# Shaping a minibinder for a Novosphingobium protein

The target is a Novosphingobium protein annotated as a twin-arginine translocation pathway signal; the sequence here may be just one domain of it. The binder is a 65-residue helical miniprotein.

Target sequence: MKGPVISRRKAMAGMAGAGGALGASFGPVLAQDSLAGGRTPTLLLIDARQTDPATLAMVEQLYPAQRYEVLGQEPVRAWRDGLEAAVRKAGATHVIGRWDTVYVLSMLGREASLRMSIRQLGHSTFCLTLSTKA

Starting binder: QEEIMKLSAEQLKEVIKNLVDWYAKYSSKAGAYLREVLKKAEVSKDKDVLEELVKKAIKFILKNA

Structure prediction before any mutation:
């Protein structure tokens, strides 16, 4: 199975022979109401341990048709090796993750002087927002 | 902008254990440092101490791993 499942309305992306794959091929940029801190993110990350169907359904409700990347293990190394730069380039990033990864990334974001917020979405699922300052 | 998540002492120890599991393998220096951090974490019940140990581990990893 190869296809993403993210897009259901626009380009019909992911509706044809694609099925259950969780990585979307693209994500629309939309002007929307606040979902988790007042902005639609340019970069959406999901903790690899939070890709169960219930969590992905919740993410789809919060970020309809939005493309995401999976954040693997080793968030500190990922941060050093390019994720911080991607976060700054994106301007607004949301991370859907387990408490431990969100905690570590929030400490990294504070050290990097990023604007942050954390919101609990479920028992062990959190949304960290990271944005560049004005 | 809110503070960092408020974790229990057990959760903070788990963060430290995860950092060790993820990063101790990259050098003998990293392994020695991070395992010492974990030893200190395992005997502590003080959340302030545990939070400081997490900060030290993260800063070490940023610089050395």
């Amino acid at each position: 199975m190869k296809g993403p499942v993210i897009s259901r309305r626009k380009a019909m992306a992911g509706m044809a022979g694609a099925g259950g794959a969780l990585g979307a091929s693209f994500g629309p940029v939309l002007a929307q109401d606040s979902l988790a801190g007042g902005r639609t993110p340019t970069l959406l990350l999901i903790d690899a341990r939070q890709t169960d169907p219930a969590t992905l359904a919740m993410v789809e409700q919060l970020y309809p048709a939005q493309r995401y990347e999976v954040l693997g293990q080793e968030p500190v190394r990922a941060w050093r090796d390019g994720l911080e730069a991607a976060v700054r380039k994106a301007g607004a990033t949301h991370v859907i993750g387990r408490w431990d990864t969100v905690y570590v990334l929030s400490m990294l974001g504070r050290e990097a002087s990023l604007r942050m917020s954390i919101r609990q979405l479920g028992h062990s699922t959190f949304c960290l927002t990271l944005s560049t300052k004005a | 902008q809110e503070e960092i998540m408020k974790l229990s002492a057990e959760q903070l120890k788990e963060v430290i254990k995860n950092l060790v599991d993820w990063y101790a393998k990259y050098s003998s220096k990293a392994g020695a440092y991070l395992r010492e951090v974990l030893k200190k974490a395992e005997v502590s019940k003080d959340k302030d101490v545990l939070e400081e140990l997490v900060k030290k581990a993260i800063k070490f990893i940023l610089k050395n791993a």

The site is mostly helical. Target Trp99 and Tyr103 form a hydrophobic patch with the strand residues Ile118 and Phe126, while Val76, Met107 and Leu108 form another. Charged residues, including Glu74, Arg77, Arg80 and Arg98, border them. Below, residues numbered up to 65 are the binder's, and higher numbers are the target's.

No binding measurements enter this document: structures and outcomes alike are computed. Each trial is compared with the reference, the best design so far.

## The helical edge of the site

Q: What does proline in place of Ala65 do?

A: It is predicted to boost binding and joins the reference. The backbone of this terminal alanine hydrogen-bonds to target Arg77 and Arg80, whereas proline only grazes Arg80. Binder Leu62, however, gains contact with Arg80. Proline's rigid ring may steady the chain end, though the contacts offer no clear explanation.

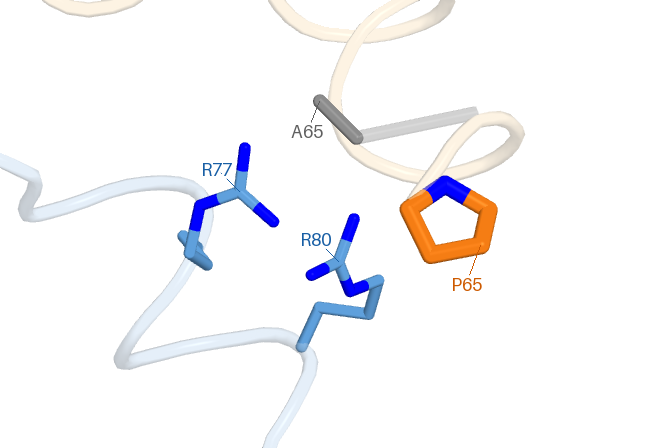
Proline (orange) in place of Ala65 (gray), with target Arg77 and Arg80 in blue and the old binder overlaid on the new pose. In every panel, a dashed line is a polar contact in that particular model; a bond that most other predictions lack is treated as absent in the text.

Q: How about arginine in place of Gln1, isoleucine in place of Tyr23 and valine in place of Ile61?

A: This design is predicted to bind worse and is dropped. Positions 1 and 23 have little contact either way. Val61 keeps isoleucine's contacts with target Val76 and Arg80, but neighboring Leu62 loses Arg80 and Trp22 loses Pro75, suggesting a looser fit.

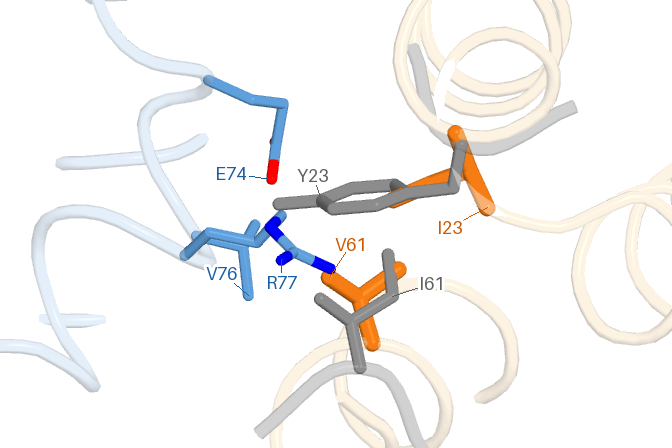
Valine in place of Ile61 and isoleucine in place of Tyr23, near target Glu74, Val76 and Arg77.

## Around target Trp99

Q: What comes of tyrosine in place of both Gln1 and Ile4, with methionine in place of Gln11?

A: The predicted effect is negative, so the reference stays. Tyr1 finds no lasting partner, loop position 4 trades target Arg110 for Gln120 and Phe126, and Met11 lies against Trp99 as glutamine does. No single replacement can be blamed.

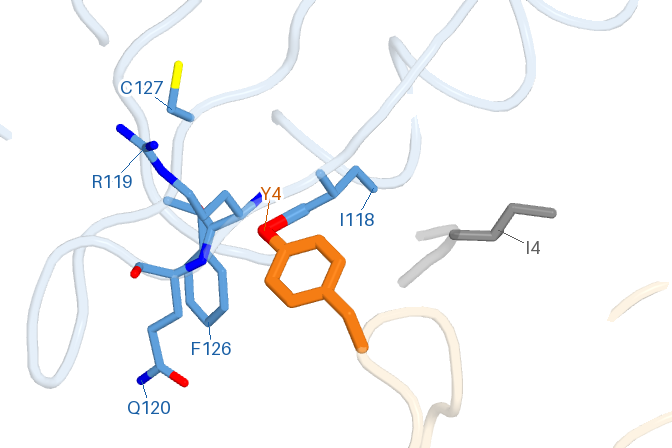
Tyrosine in place of Ile4, near target Gln120 and Phe126, with the old binder overlaid on the new pose.

Q: How does tryptophan in place of Met5 fare?

A: It is computed to be unfavorable and is not kept. Both side chains reach from the binder's opening loop to target Trp99, Val102, Tyr103, Ile118 and Phe126. With the partners unchanged, the bulky, rigid ring may simply fit less comfortably than a slimmer chain.

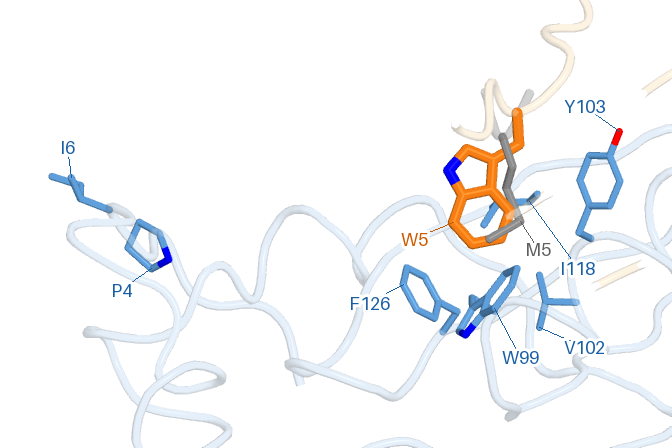
Tryptophan in place of Met5, among target Trp99, Val102, Tyr103, Ile118 and Phe126.

Q: And aspartate in place of Glu14?

A: This is expected to hurt, and the reference stands. Either acid rests against target Trp99 from the binder's first helix, so the contacts leave the result unexplained. One possibility is that the shorter aspartate reaches less easily toward positively charged Arg98.

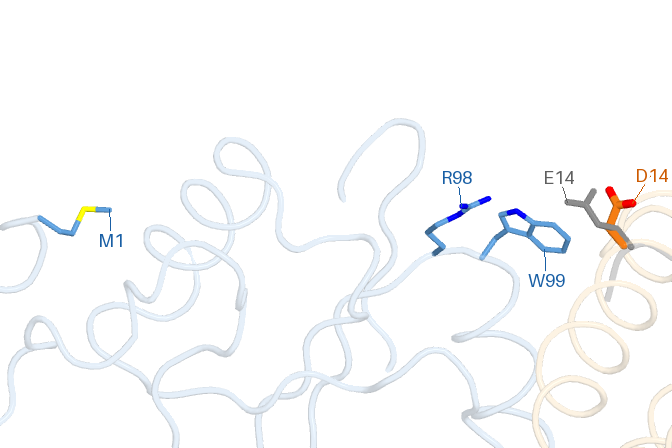
Aspartate in place of Glu14, beside target Arg98 and Trp99.

## The target's loop and strand

Q: What happens with asparagine in place of both Glu3 and Trp22, plus arginine in place of Lys25?

A: The combination is computed to be favorable, and all three carry forward. Asn22 preserves the hydrogen bond to target Gln73's backbone and leans on Glu74 instead of Gln73 and Pro75. Binder Val15 gains Asp100, while positions 3 and 25 have little or no contact. A small polar residue may suit this polar target loop, but its share is not isolated.

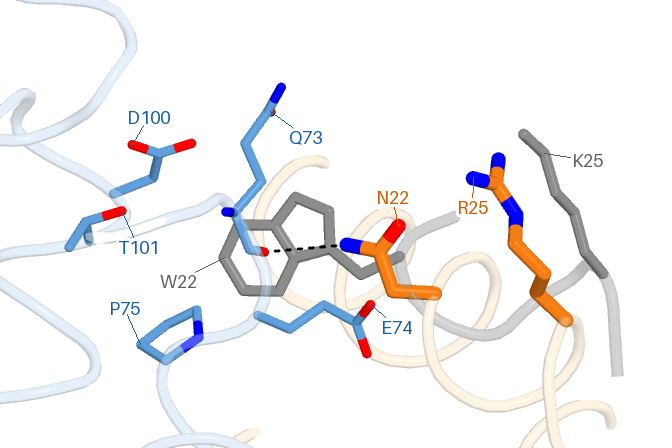
Asparagine in place of Trp22 and arginine in place of Lys25, near target Gln73, Glu74 and Pro75.

Q: What about asparagine in place of Glu2?

A: Predicted binding is about the same, so Glu2 stays. A faint contact with target Arg110 gives way to a hydrogen bond to Met116's backbone. An exposed hydrogen bond competes with water, which may be why it adds little.

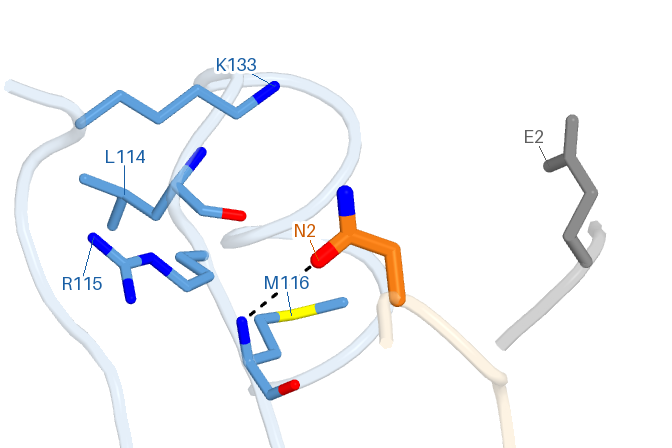
Asparagine in place of Glu2, near target Arg115 and Met116, with the old binder overlaid on the new pose.

## Across the hydrophobic patches

Q: What follows from phenylalanine in place of Leu7, valine in place of Gln11 and isoleucine in place of Leu62?

A: The design is predicted to bind far worse and is discarded. Leu7 sits against target Trp99 and Tyr103, but Phe7 holds neither. Val11 still meets Trp99, while Ile62 keeps Val76 and loses Arg80 and Leu108. Both patches lose packing, suggesting that shape matters as well as hydrophobicity.

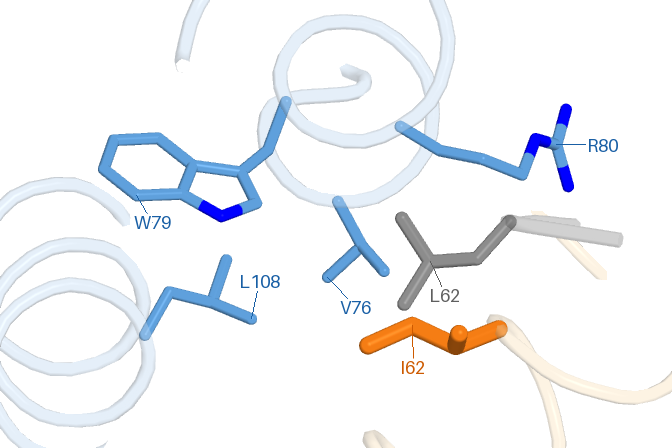
Isoleucine in place of Leu62, near target Val76, Trp79, Arg80 and Leu108.

Q: How do aspartate in place of Glu2, alanine in place of Leu12 and valine in place of Ile61 fare?

A: They are predicted to diminish binding greatly, and none is kept. Position 2 still only brushes target Arg110. Ala12 loses leucine's contact with Tyr103, and Val61 retains Val76 but lacks the backbone hydrogen bond to Arg80. Uncovering the tyrosine ring is plausibly part of the cost.

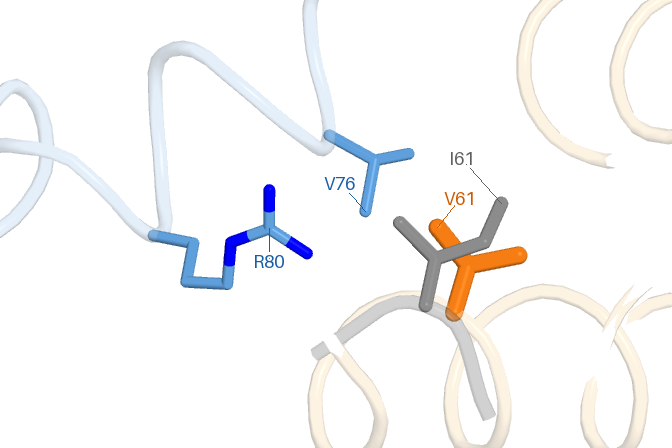
Valine in place of Ile61, beside target Val76 and Arg80.

Q: What about leucine in place of Asn22, serine in place of Tyr26 and threonine in place of Ile58?

A: The predicted effect is strongly negative, leaving the reference unchanged. Leucine's side chain cannot hydrogen-bond to target Gln73, and serine gives up tyrosine's contacts with Glu74 and Arg77. In the binder's third helix, Thr58 loses Leu108 and brings a hydroxyl to a greasy surface. Any of these could contribute.

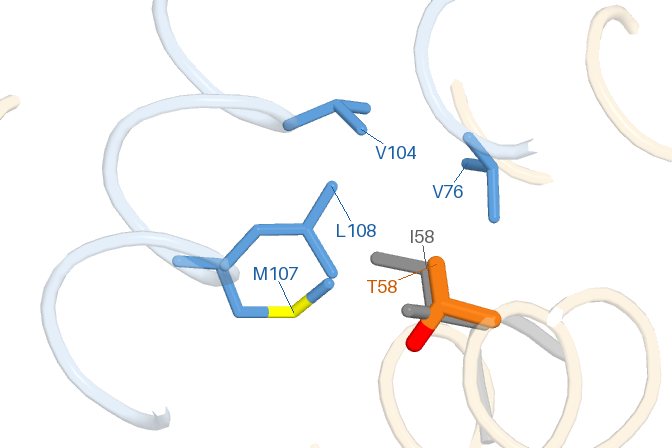
Threonine in place of Ile58, among target Val76, Val104, Met107 and Leu108.

Q: What do glutamate in place of Ile4, leucine in place of Met5 and isoleucine in place of Val15 do?

A: This design is predicted to bind better and becomes the reference. Glu4 only skims target Arg110 and Ile118, Leu5 keeps methionine's partners except Val102, and the larger Ile15 still covers Trp99, Asp100 and Tyr103. Binder Glu2 now pairs backbone to backbone with Ile118, and Asn3's backbone hydrogen-bonds to Arg110. A better-seated opening loop may explain the gain, which belongs to the replacements jointly.

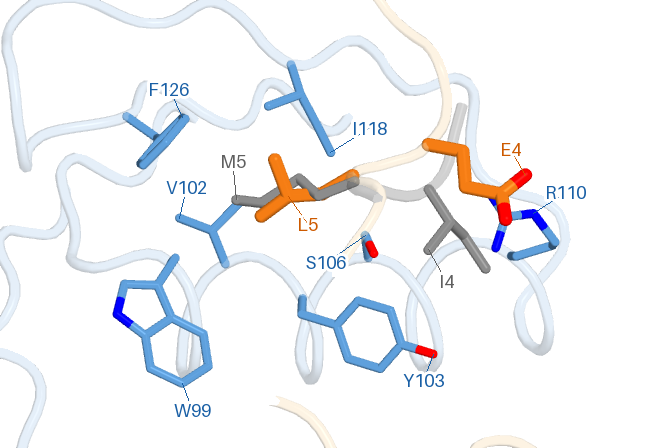
Leucine in place of Met5 and glutamate in place of Ile4, near target Trp99, Tyr103, Arg110, Ile118 and Phe126.

## Beside target Glu74 and Arg77

Q: What results from glutamate in place of Ala24, aspartate in place of Tyr26 and alanine in place of Val43?

A: The set is computed to be roughly neutral and is not adopted. Positions 24 and 43 stay clear of the target. Asp26 exchanges tyrosine's packing against Arg77 for a salt bridge, but also approaches negative Glu74, so attraction and repulsion may cancel.

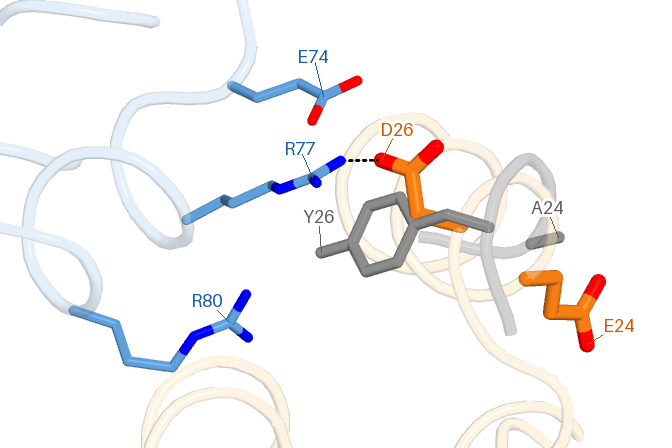
Aspartate in place of Tyr26 and glutamate in place of Ala24, with target Glu74, Arg77 and Arg80.

Q: And glutamine in place of Arg25, tryptophan in place of Tyr26 and valine in place of Ile58?

A: Predicted binding hardly changes, and the reference holds. In this reference Arg25 forms a salt bridge with target Glu74, which glutamine loses. Trp26 still rests on Arg77, and Val58 keeps Val76 and Leu108 while adding Met107. The preserved packing may be enough.

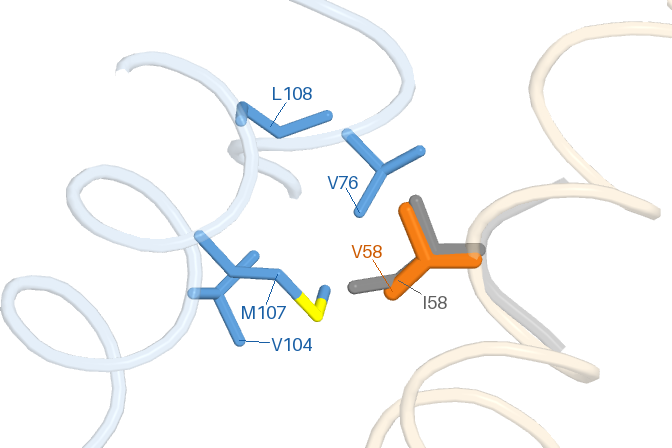
Valine in place of Ile58, among target Val76, Val104, Met107 and Leu108.

## The aromatic patch and its surroundings

Q: What does leucine in place of Gln11 do?

A: It is expected to hurt badly, so glutamine stays. Both residues touch target Trp99, yet the hydrogen bonds from binder Glu2 and Asn3 disappear, as does Glu14's salt bridge with Arg98. Methionine and valine here also belong to designs predicted to bind worse, so the polar amide may help position this region.

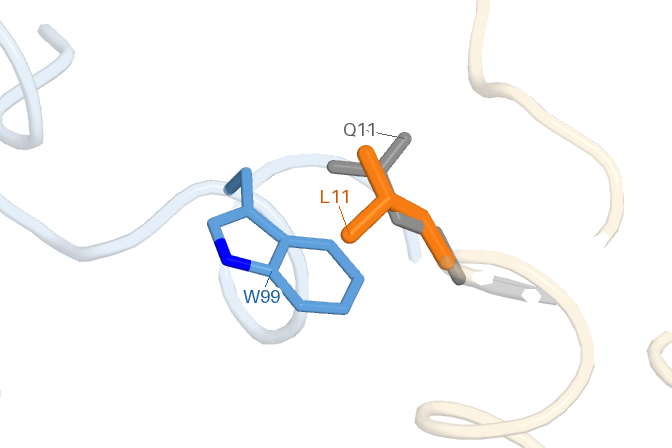
Leucine in place of Gln11, beside target Trp99.

Q: How about alanine in place of Leu12, aspartate in place of Asn22 and isoleucine in place of Tyr26?

A: Together they are computed to be highly unfavorable and are dropped. Ala12 again loses target Tyr103, and Ile26 loses Arg77. Asp22 gives up the hydrogen bond to Gln73 and sets a negative charge beside Glu74. Lost packing and repulsion probably add up.

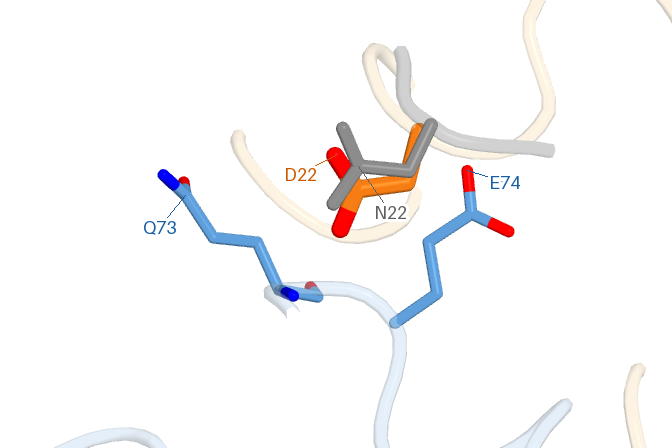
Aspartate in place of Asn22, beside target Gln73 and Glu74.

Q: What happens with glutamine in place of Leu5?

A: It is predicted to diminish binding, and leucine remains. Glutamine still touches target Trp99 and Tyr103 and hydrogen-bonds to their backbones, but loses Ile118 and Phe126. The Glu2 and Asn3 hydrogen bonds go too. The new polar contacts apparently cannot repay these losses.

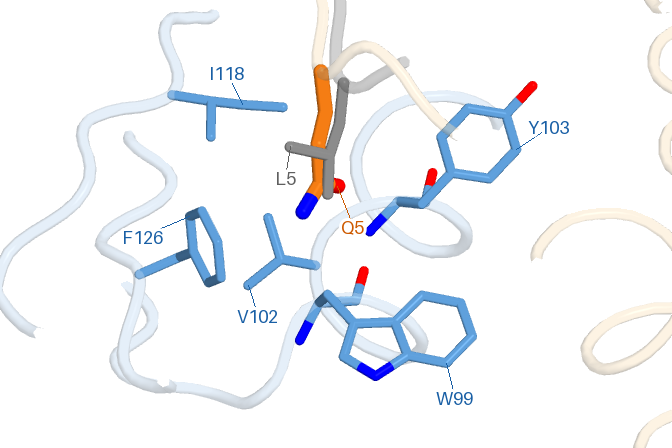
Glutamine in place of Leu5, among target Trp99, Tyr103, Ile118 and Phe126.

Q: And lysine in place of Leu5?

A: This variant is predicted to bind much worse and is set aside. Of leucine's contacts, only a glancing one with target Tyr103 survives, and the Glu2 and Asn3 hydrogen bonds and Glu14 salt bridge vanish. Burying a charge in this hydrophobic pocket is probably too costly.

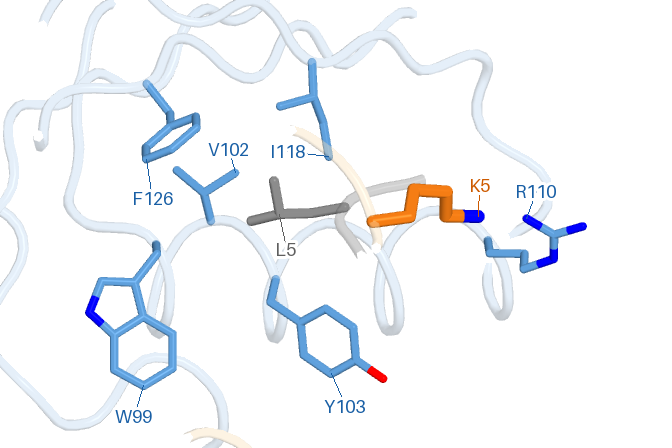
Lysine in place of Leu5, with target Trp99, Tyr103, Arg110, Ile118 and Phe126.

Q: What comes of alanine in place of Leu7, leucine in place of Glu14 and proline in place of Leu19?

A: The predicted effect is sharply negative, and the reference stays. Ala7 still meets target Trp99 and Tyr103, but Leu14 loses both the Arg98 salt bridge and Trp99. Pro19 drops a faint contact with Val76 and, lacking a backbone amide hydrogen, may distort the binder's first helix.

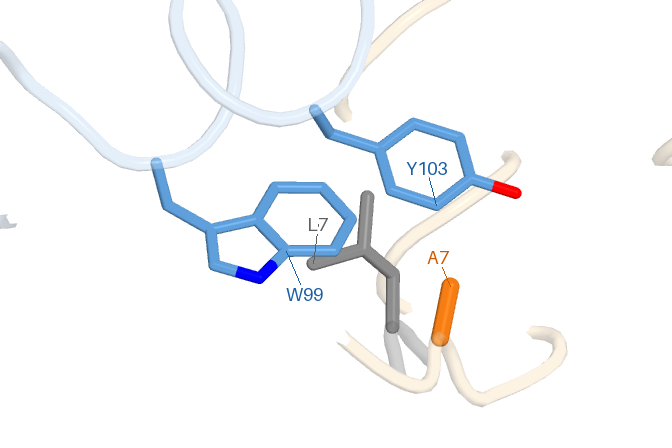
Alanine in place of Leu7, beside target Trp99 and Tyr103.

## The whole interface

The best design overall carries Asn3, Glu4, Leu5, Ile15, Asn22, Arg25 and Pro65. It is predicted to bind far better than the start, and its interface is modelled with confidence.

Final binder: QENELKLSAEQLKEIIKNLVDNYARYSSKAGAYLREVLKKAEVSKDKDVLEELVKKAIKFILKNP

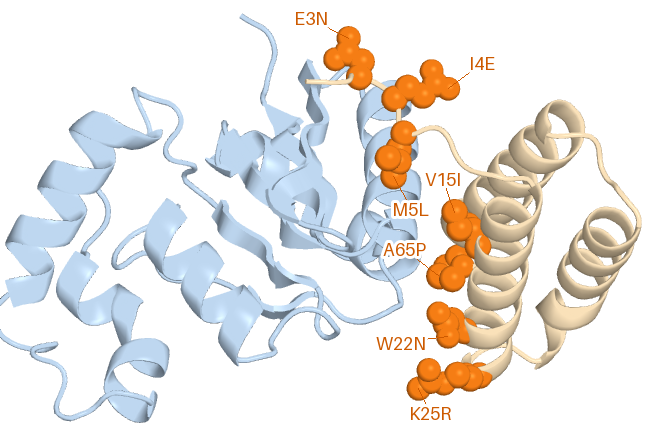
The final complex, with the target pale blue, the binder pale orange and side chains that differ from the start as orange spheres.

The predictions favor aliphatic side chains over target Trp99 and Tyr103: leucine at binder positions 5, 7 and 12, and isoleucine at 15. Single replacements argue against tryptophan, glutamine and especially lysine at 5. They also support glutamine over leucine at 11, and glutamate over aspartate at 14, within reach of target Arg98.

Elsewhere the evidence comes mostly from combined replacements and is less certain. It favors hydrophobic Ile58 (or valine), Ile61 and Leu62 on the patch around target Val76 and Leu108, a neutral hydrogen-bond donor such as asparagine at 22, and a residue at 26 that engages target Arg77. Proline at 65 is predicted to help on its own. The predictions discourage trimming Leu12 to alanine, making position 58 polar, putting an acid at 22 beside target Glu74, and placing proline inside the binder's first helix.